Nanobody design against a Bartonella cobalamin biosynthesis protein: a step-by-step review

The target is a cobalamin biosynthesis protein from an unclassified Bartonella.

Target sequence, numbered sequentially from its first residue: MMCDIIKKKYCLAVGASSKANNIDAVKELQQALDGLEIQFSFIATLDKFRHSVWLPYLESYFAVPIFLLPISSLQKHQPHIEKPSMKVFQETGYYGIAEALALAAFDGNAKLIVPKTVCCGFTYAIACENF

Starting nanobody, also numbered sequentially, not by an antibody scheme: QVQLQESGGGLVQPGGSLRLSCAASGFTIERSIMGWFRQAPGKEREFVAASYGFRPRTNYADSVKGRFTISTDNAKNTVYLQMNSLNSGDTAVYYCAAERGRFGERFDEEDVDYWGQGTQVTVSS

This is the structural model for those sequences.
Amino acid sequence: MMCDIIKKKYCLAVGASSKANNIDAVKELQQALDGLEIQFSFIATLDKFRHSVWLPYLESYFAVPIFLLPISSLQKHQPHIEKPSMKVFQETGYYGIAEALALAAFDGNAKLIVPKTVCCGFTYAIACENF
Amino acid sequence: QVQLQESGGGLVQPGGSLRLSCAASGFTIERSIMGWFRQAPGKEREFVAASYGFRPRTNYADSVKGRFTISTDNAKNTVYLQMNSLNSGDTAVYYCAAERGRFGERFDEEDVDYWGQGTQVTVSS
């Protein structure tokens, strides 16, 4: 038997600070993500970013589904990650949140393949579903 | 022009099985949430099952868990509902439903973008 062809699903998880609310920042992020040469199956971000100025640009650019998660779902899928109070988590924003997002997007059944990365007011992380 | 075409409904005895099909055209089910709702006479339409084409997730209503299975065939752009161990409470019109674009964790009726015409399932002794 030849080696199996396995189609893996990849999730790009994105968090953002208020400084990411401009076109130049999102274009820099797009360039950084293109450099990874990864074909995403979908993008995950927090529901609070539903109306951000940057999300439509990512949605249009990558042309993949957008999965919006409530911040509460991050604790459910990342019990091993140190979880400060919800206030501190919201204030420190993007540290660890991109990784928690990426794993939560697969209900915890995933591996991080690109760790949390900061770019231009964004954080991102990439996970691949487990088989 | 988006279309959802259901088939496979009919009359079945209690304990029997049916397989519903929903062929989609005008969009790709792999990048969508596909699901089934049902409406019994005199009742509100209720969620039955959903499959998230872009991630490995399915959801079922409690009343059908273990008896019904949702699945997809991306090559045929078709979603299926295998219904086993049917009882009279499963008598309803079954609707195929699709949601595209941005998704939350739930597949709610108000988030459905496209509906099929419905197919009748009748369970009678």

Structures and outcomes alike are computed, not measured: the effect of each sequence change was inferred from how a structure prediction model rated the interface.

1. The first step paired two mutations in the binder's third loop (CDR3), Gly101 to Tyr and Glu105 to Leu. The starting nanobody had no reliably predicted placement on the target, so the contacts of the old residues could not be stated. The pair is likely, relative to the starting design, detrimental to binding the target. The variant had no dependable placement either, so the contacts do not explain the result, and the two mutations cannot be told apart. The starting sequence remained the working design.

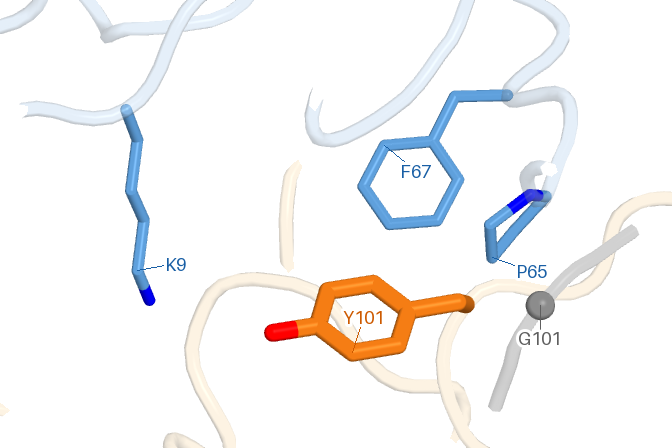
Gly101 to Tyr, with the old binder laid onto the new pose: old side chain gray, new one orange, and the target's Lys9, Pro65 and Phe67 blue. The close-ups each come from a single predicted structure, whose polar contacts are dashed; the description keeps to bonds found in a majority of the models.

2. The second step combined Arg55 to Ile in the second loop (CDR2) with Gly104 to Thr in CDR3. The contacts of Arg55 and Gly104 were still unknown, for the same reason as before. Computed for the pair: tighter binding to the target. The model now placed the binder with confidence. Ile55 lay against the target's Phe42 and Phe67, on neighboring strands, and Phe106, on a helix, while Thr104 made only light contact with Arg50, Phe67 and Leu68. A greasy side chain among three aromatic ones is a plausible source of the gain, though the two mutations were not separated. This double mutant became the working design.

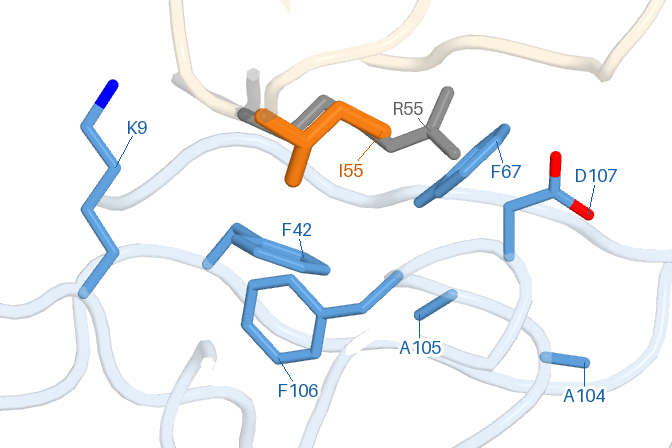
Arg55 to Ile, shown with the target's Lys9, Phe42, Phe67, Ala104, Ala105, Phe106 and Asp107.

3. Next came Arg57 to Ile in CDR2 together with Arg102 to Ser in CDR3. Arg57 had rested on the target's Phe67 and hydrogen-bonded through its side chain to the backbone of Ala104. Arg102 had done more: a salt bridge with Glu59, a hydrogen bond to the backbone of Arg50, and packing against Leu55, Glu59 and Ile66. Bearing both substitutions, the binder was predicted to bind the target much less strongly. No trustworthy placement came back, so the new contacts are unknown. Both replacements lack the positive charge of arginine, which probably mattered, but the share of each is unresolved. The working design was kept.

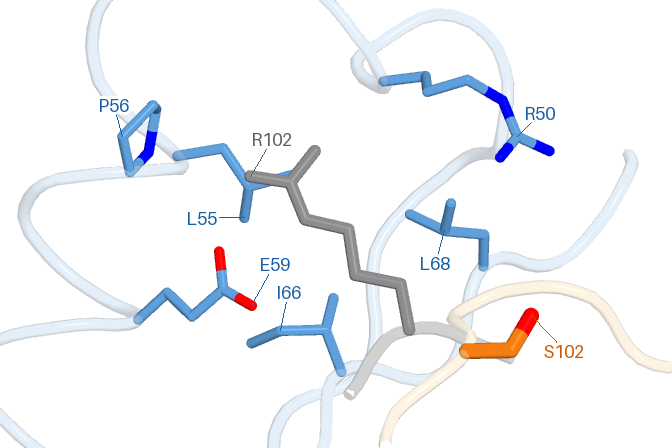
Arg102 to Ser, laid onto the earlier design's pose, with the target's Arg50, Leu55, Pro56, Glu59, Ile66 and Leu68.

4. The fourth step was a single mutation in CDR2, Phe54 to Tyr. Phe54 had packed against the target's Phe42 and Pro65, while its backbone hydrogen-bonded to Lys9. In the Tyr54 variant, the interaction with the target was predicted to be weakened. The model lost its confident placement, so what Tyr54 would touch cannot be said. The added hydroxyl makes the ring more polar, which may suit the nonpolar surface of Phe42 and Pro65 poorly. Phe54 stayed in the working design.

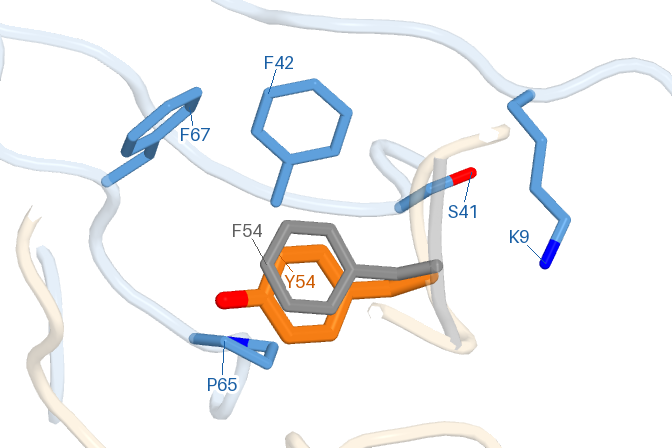
Phe54 to Tyr, beside the target's Lys9, Ser41, Phe42, Pro65 and Phe67.

5. This step joined Arg31 to Leu in the first loop (CDR1) with Glu105 to Ser in CDR3. Arg31 had made only slight contact with the target's Ala63 and Pro65, in a loop. Glu105 had packed on Phe67, Leu69 and Pro70 and hydrogen-bonded to Ser73. The pair is likely, relative to the working design, detrimental to binding the target. The predicted placement became unreliable. Serine is much shorter than glutamate and may not have covered the same surface, but the change at Arg31 could have contributed too. Neither mutation was carried forward.

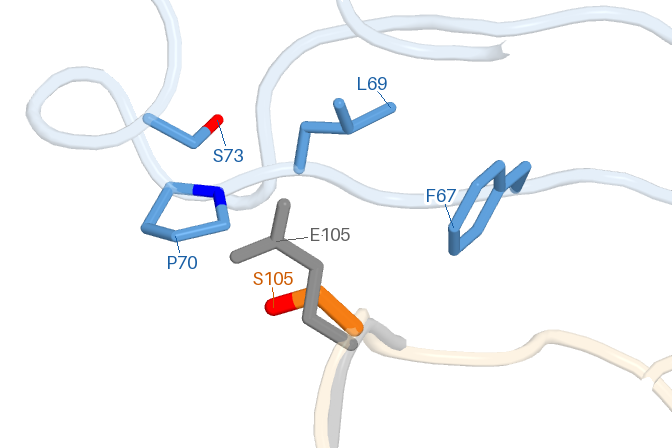
Glu105 to Ser, with the target's Phe67, Leu69, Pro70 and Ser73.

6. The same two positions were then changed to other residues, Arg31 to Gly and Glu105 to Asn. The old contacts were as before: a light touch on the target's Ala63 and Pro65 from Arg31, and packing on Phe67, Leu69 and Pro70 plus the Ser73 hydrogen bond from Glu105. Computed for the pair: far weaker binding to the target. Again no settled pose emerged. Asparagine is polar but shorter than glutamate and uncharged, and glycine has no side chain at all, so both ends of the interface may have suffered. The working design did not change.

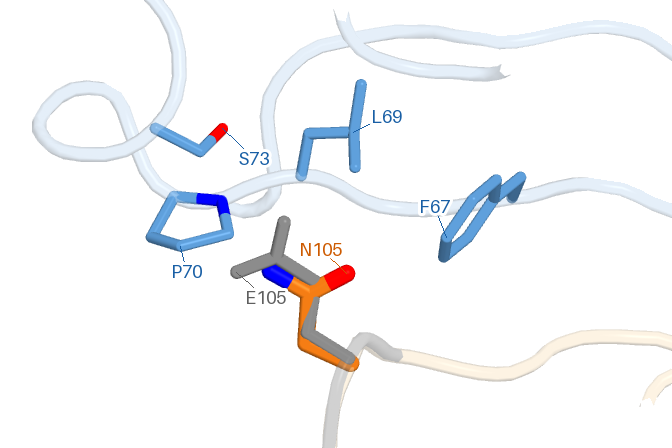
Glu105 to Asn, drawn with Phe67, Leu69, Pro70 and Ser73 of the target.

7. Glu105 to Val was tested alone in this step. The glutamate's contacts were still those with the target's Phe67, Leu69, Pro70 and Ser73. Bearing the Val105 substitution, the binder was predicted to bind the target less strongly. The variant had no confident placement from which to read new contacts. Valine is nonpolar and its side chain cannot hydrogen-bond to Ser73, a likely part of the cost even beside greasy neighbors. With only one mutation present, this loss can be assigned to position 105. Glu105 was retained.

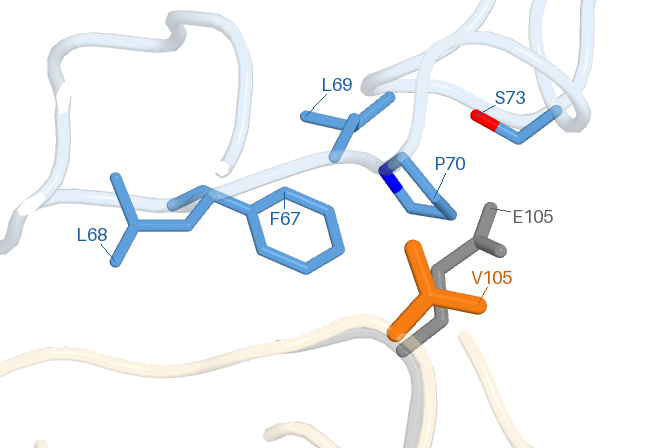
Glu105 to Val, against the target's Phe67, Leu68, Leu69, Pro70 and Ser73.

8. Arg57 to Ile returned here, now with Arg102 to Lys. Arg57 still lay on the target's Phe67 with its side chain bonded to the backbone of Ala104. Arg102 still bridged to Glu59, bonded to the backbone of Arg50 and packed on Leu55, Glu59 and Ile66. In the double variant, the interaction with the target was predicted to be greatly weakened. The pose was lost once more. Lysine keeps the positive charge at 102, so keeping that charge was not enough to rescue the pair; the loss of arginine at 57 may have weighed heavily, though this step does not isolate it. The working design stood.

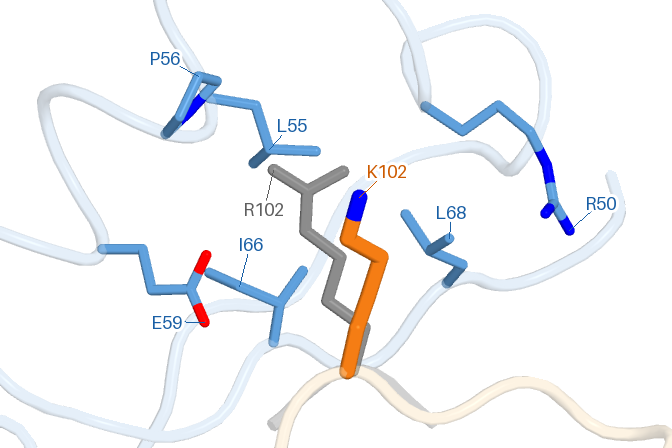
Arg102 to Lys, near the target's Arg50, Leu55, Pro56, Glu59, Ile66 and Leu68.

9. Arg31 to Ile was next combined with Glu105 to Val. Arg31 had brushed the target's Ala63 and Pro65, and Glu105 had held its packing on Phe67, Leu69 and Pro70 and its bond to Ser73. The combination is likely, relative to the working design, strongly detrimental to binding the target. Its placement could not be trusted. Val105 alone had been predicted to cost less than this, which hints that replacing the charged Arg31 with a nonpolar residue added to the harm. Both original residues were kept.

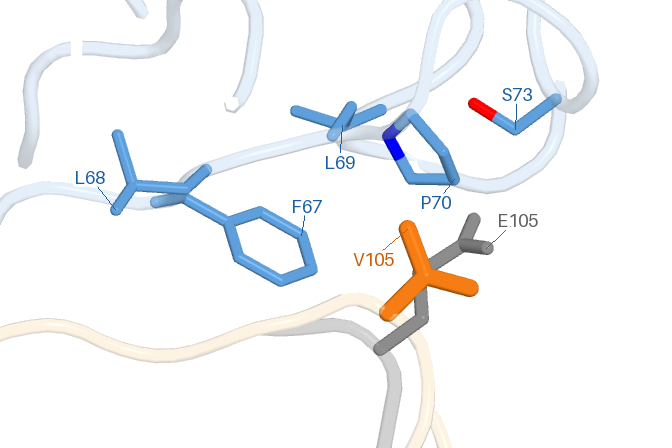
A second view of Glu105 to Val, from the step that also changed Arg31, with Phe67, Leu68, Leu69, Pro70 and Ser73 of the target.

10. Two neighbors in CDR3 were changed together, Phe103 to Ser and Thr104 to Glu. Phe103 had packed on the target's Pro65 and formed backbone-to-backbone hydrogen bonds with Ile66 and Leu68, on a strand. Thr104 had only grazed Arg50, Phe67 and Leu68. Computed for the pair: weaker binding to the target. There was no dependable pose to show the new contacts. Serine offers far less nonpolar surface than phenylalanine, a possible cause, but the new charge at 104 may be equally to blame. The working design was unchanged.

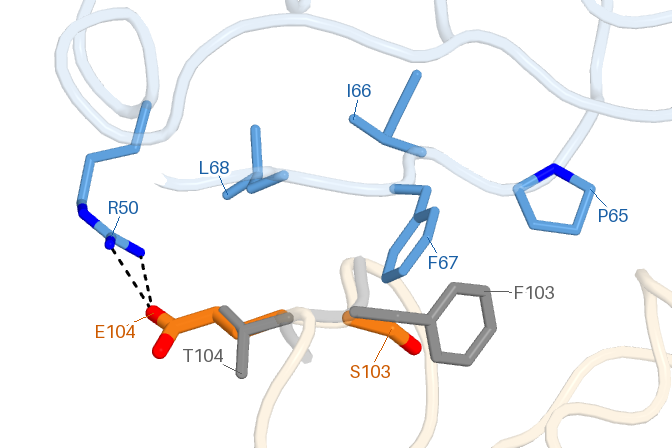
Phe103 to Ser and Thr104 to Glu, with the target's Arg50, Pro65, Ile66, Phe67 and Leu68.

11. Arg102 to Thr was made on its own. The arginine was still joined to the target's Glu59 by a salt bridge and to the backbone of Arg50 by a hydrogen bond, with Leu55, Glu59 and Ile66 packed around it. Bearing the Thr102 substitution, the binder was predicted to bind the target less strongly. No firm placement resulted. Threonine is much smaller, and probably could not span the surface that arginine had covered. Arg102 therefore stayed.

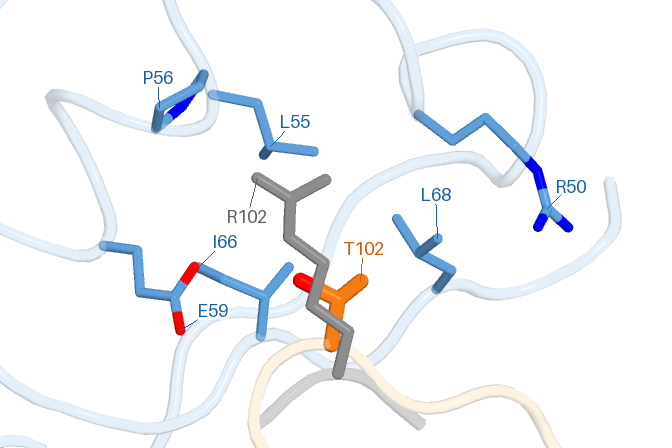
Arg102 to Thr, beside Arg50, Leu55, Pro56, Glu59, Ile66 and Leu68 of the target.

12. This step coupled Phe54 to Leu in CDR2 with Arg100 to Gln in CDR3. Phe54 had packed on the target's Phe42 and Pro65 and used its backbone to bond with Lys9; Arg100 had made no steady contact. In the double variant, the interaction with the target was predicted to be greatly strengthened. Leu54 kept only Pro65, and Gln100 touched nothing steadily. Nearby, the binder's Pro56 gained packing on Phe42 and Phe106, while Gly101 lost a backbone hydrogen bond with Ile66 and Glu105 lost Pro70. The smaller Leu54 may have let Pro56 settle closer, but that is a tentative reading of a large gain from two mutations. Both entered the working design.

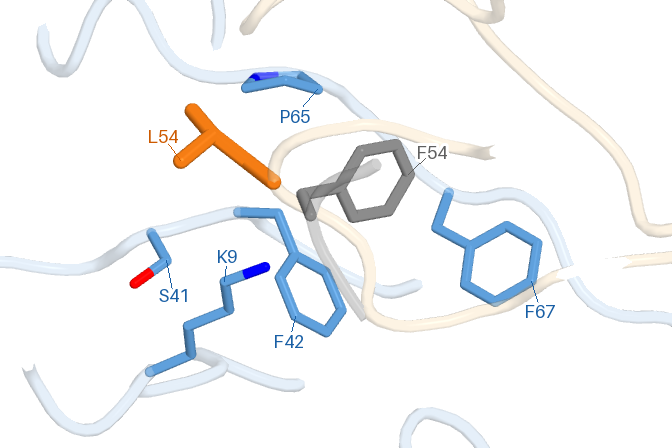
Phe54 to Leu, shown with the target's Lys9, Ser41, Phe42, Pro65 and Phe67.

13. Ile55 to Leu and Glu105 to Gln followed. Ile55 was now packed on the target's Phe42 and Phe67, and Glu105 on Phe67 and Leu69, with its hydrogen bond to Ser73. The pair is likely, relative to the working design, strongly detrimental to binding the target. The confident pose disappeared. Both replacements are close in size to the originals, and glutamine can still hydrogen-bond, so the contacts do not readily explain so large a loss. Nor can it be divided between the two positions. Ile55 and Glu105 remained.

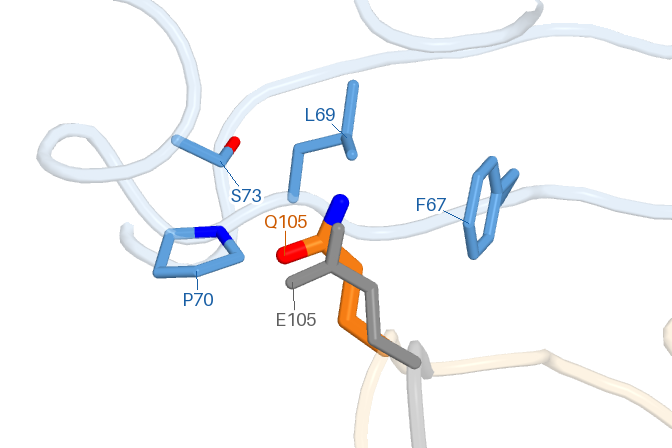
Glu105 to Gln, with Phe67, Leu69, Pro70 and Ser73 of the target.

14. Arg57 to Phe was then paired with Phe103 to Leu. Arg57 lay on the target's Phe67 and its side chain hydrogen-bonded to the backbone of Ala104 and Ala105, at a helix. Phe103 packed on Pro65 and kept its backbone bonds with Ile66 and Leu68. Computed for the pair: far weaker binding to the target. The model offered no reliable placement. Phenylalanine could in principle still pack on Phe67, but its side chain cannot replace arginine's hydrogen bonds, a likely though unisolated part of the loss. The working design was left as it was.

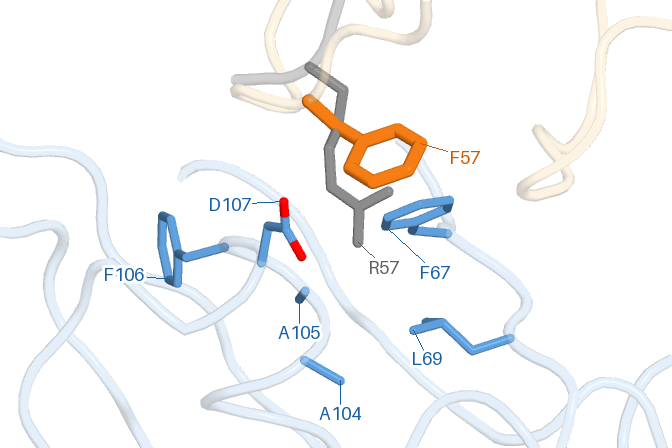
Arg57 to Phe, near the target's Phe67, Leu69, Ala104, Ala105, Phe106 and Asp107.

15. Position 57 was next changed alone, Arg57 to Glu. The arginine's contacts were the same: packing on the target's Phe67 and side-chain hydrogen bonds to the backbone of Ala104 and Ala105. Bearing the Glu57 substitution, the binder was predicted to bind the target much less strongly. No usable pose came back. Glutamate is shorter and reverses the charge, so it is probably a poor stand-in for arginine here. This single mutation shows that position 57 matters in its own right. Arg57 was kept.

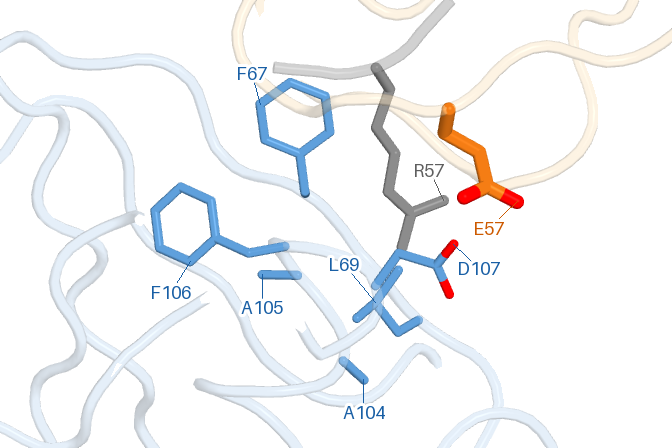
Arg57 to Glu, with the target's Phe67, Leu69, Ala104, Ala105, Phe106 and Asp107.

16. Leu54 to Ile was combined with Phe103 to Ile. Leu54 had packed on the target's Pro65 alone; Phe103 had packed on Pro65 and made backbone hydrogen bonds with Ile66 and Leu68. In the double variant, the interaction with the target was predicted to be strengthened. Ile54 now reached Lys9, Phe42 and Pro65. Ile103 kept both backbone partners and packed on Phe67 instead of Pro65, which the binder's Arg31 took up. Arg102 gained Leu68 and lost its packing on Glu59. The wider nonpolar contact of Ile54 is a likely contributor, but credit must be shared. Both isoleucines joined the working design.

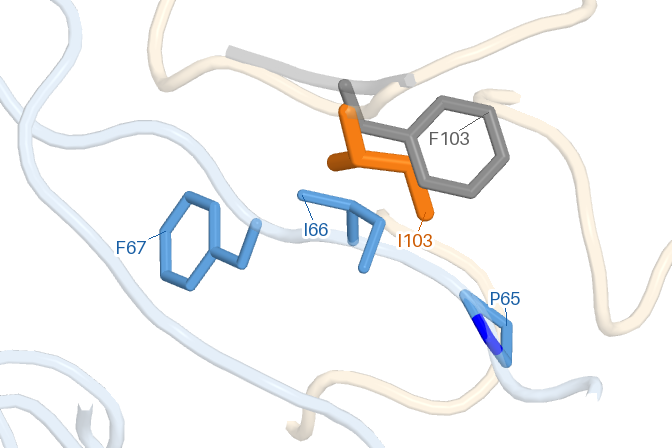
Phe103 to Ile, beside Pro65, Ile66 and Phe67 of the target.

17. Arg102 to Tyr was a single mutation. Arg102 had held the salt bridge with the target's Glu59 and the hydrogen bond to the backbone of Arg50, and had packed on Leu55, Ile66 and Leu68. The Tyr102 mutation is likely, relative to the working design, beneficial for binding the target. Tyr102 gave up the salt bridge and the hydrogen bond, yet packed on Arg50, Leu55, Ile66 and Leu68. A large aromatic side chain probably suits this mostly nonpolar patch, enough to outweigh the lost charge pairing. Tyr102 became part of the working design.

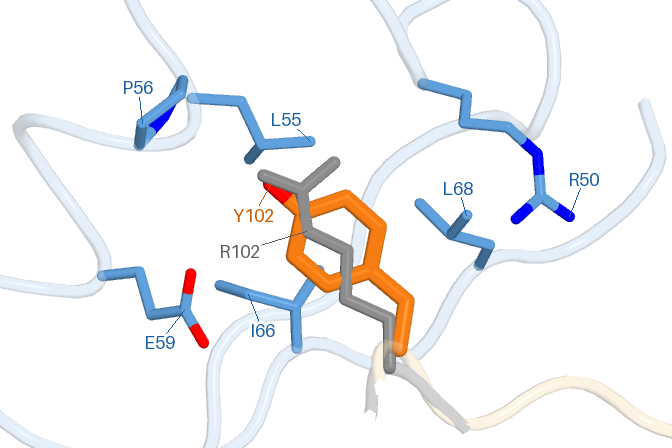
Arg102 to Tyr, with the target's Arg50, Leu55, Pro56, Glu59, Ile66 and Leu68.

18. Ile54 to Phe put the original residue back at position 54 in the new setting. Ile54 had packed on the target's Lys9, Phe42 and Pro65. Computed for Phe54: far weaker binding to the target. This time the contacts could be read. Phe54 packed on Phe42 and Pro65, and its backbone regained the hydrogen bond to Lys9. Elsewhere, the binder's Pro56 lost Phe106 and Glu105 lost Leu69. The bulkier ring may have disturbed these neighbors, and the recovered hydrogen bond did not compensate. Ile54 was kept.

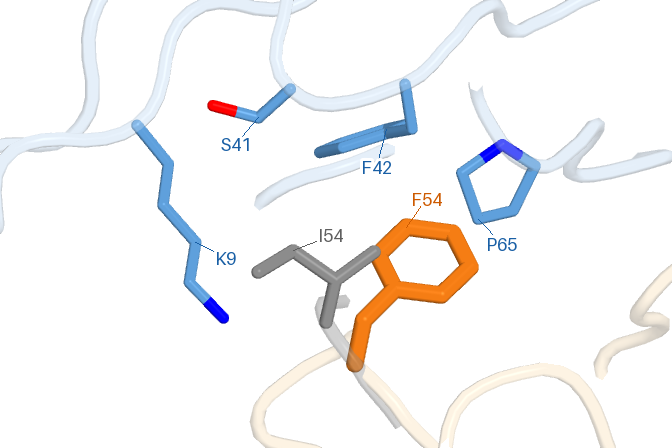
Ile54 to Phe, shown with the target's Lys9, Ser41, Phe42 and Pro65.

The best design overall was the one reached with Tyr102, predicted to bind far more strongly than the starting nanobody.

Final nanobody sequence: QVQLQESGGGLVQPGGSLRLSCAASGFTIERSIMGWFRQAPGKEREFVAASYGIIPRTNYADSVKGRFTISTDNAKNTVYLQMNSLNSGDTAVYYCAAEQGYITERFDEEDVDYWGQGTQVTVSS

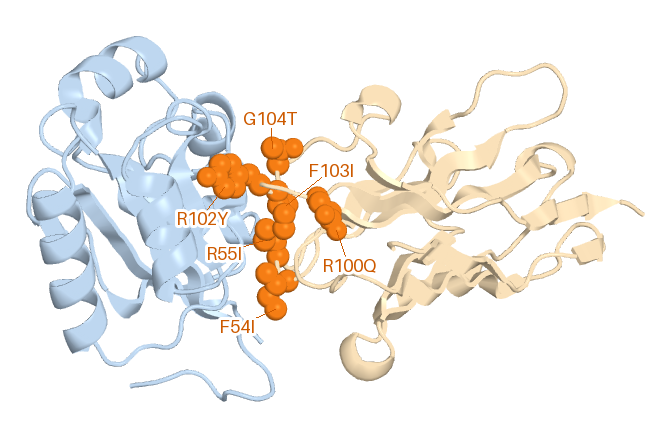
The whole final complex, with the target pale blue, the binder pale orange, and the side chains that differ from the start as orange spheres.

What this target wants, as far as the predictions show, is a greasy CDR2 and CDR3 surface anchored by a few well-placed polar groups. At position 54 they favor a compact aliphatic residue, best as Ile, against the target's Lys9, Phe42 and Pro65; the aromatic residues tried there fared worse. Ile55 suits Phe42 and Phe67, although both changes at that position came with a partner. Pro56, never varied, packs on Phe106 and is worth leaving alone. Arg57 should stay: it covers Phe67 and bonds to the backbone of Ala104, and Glu in its place was predicted to be very costly.

In CDR3, position 102 needs a large side chain to cover Arg50, Leu55, Ile66 and Leu68. Tyr was favored over Arg, so the salt bridge with Glu59 is dispensable, while the small Thr was unfavorable. Ile103 works with its backbone bonded to Ile66 and Leu68, but its advantage over Phe was never isolated. Glu105 should be kept for its packing on Phe67 and Leu69 and its bond to Ser73; Val was worse alone, and every other replacement was worse in combination. Arg31, which packs on Pro65 and bonds to the backbone of Ala63 in the final model, looks worth keeping, with less certainty because it was never changed alone. Above all, the predictions advise against trading Arg57 or Glu105 for purely greasy residues, even where the surrounding surface looks greasy.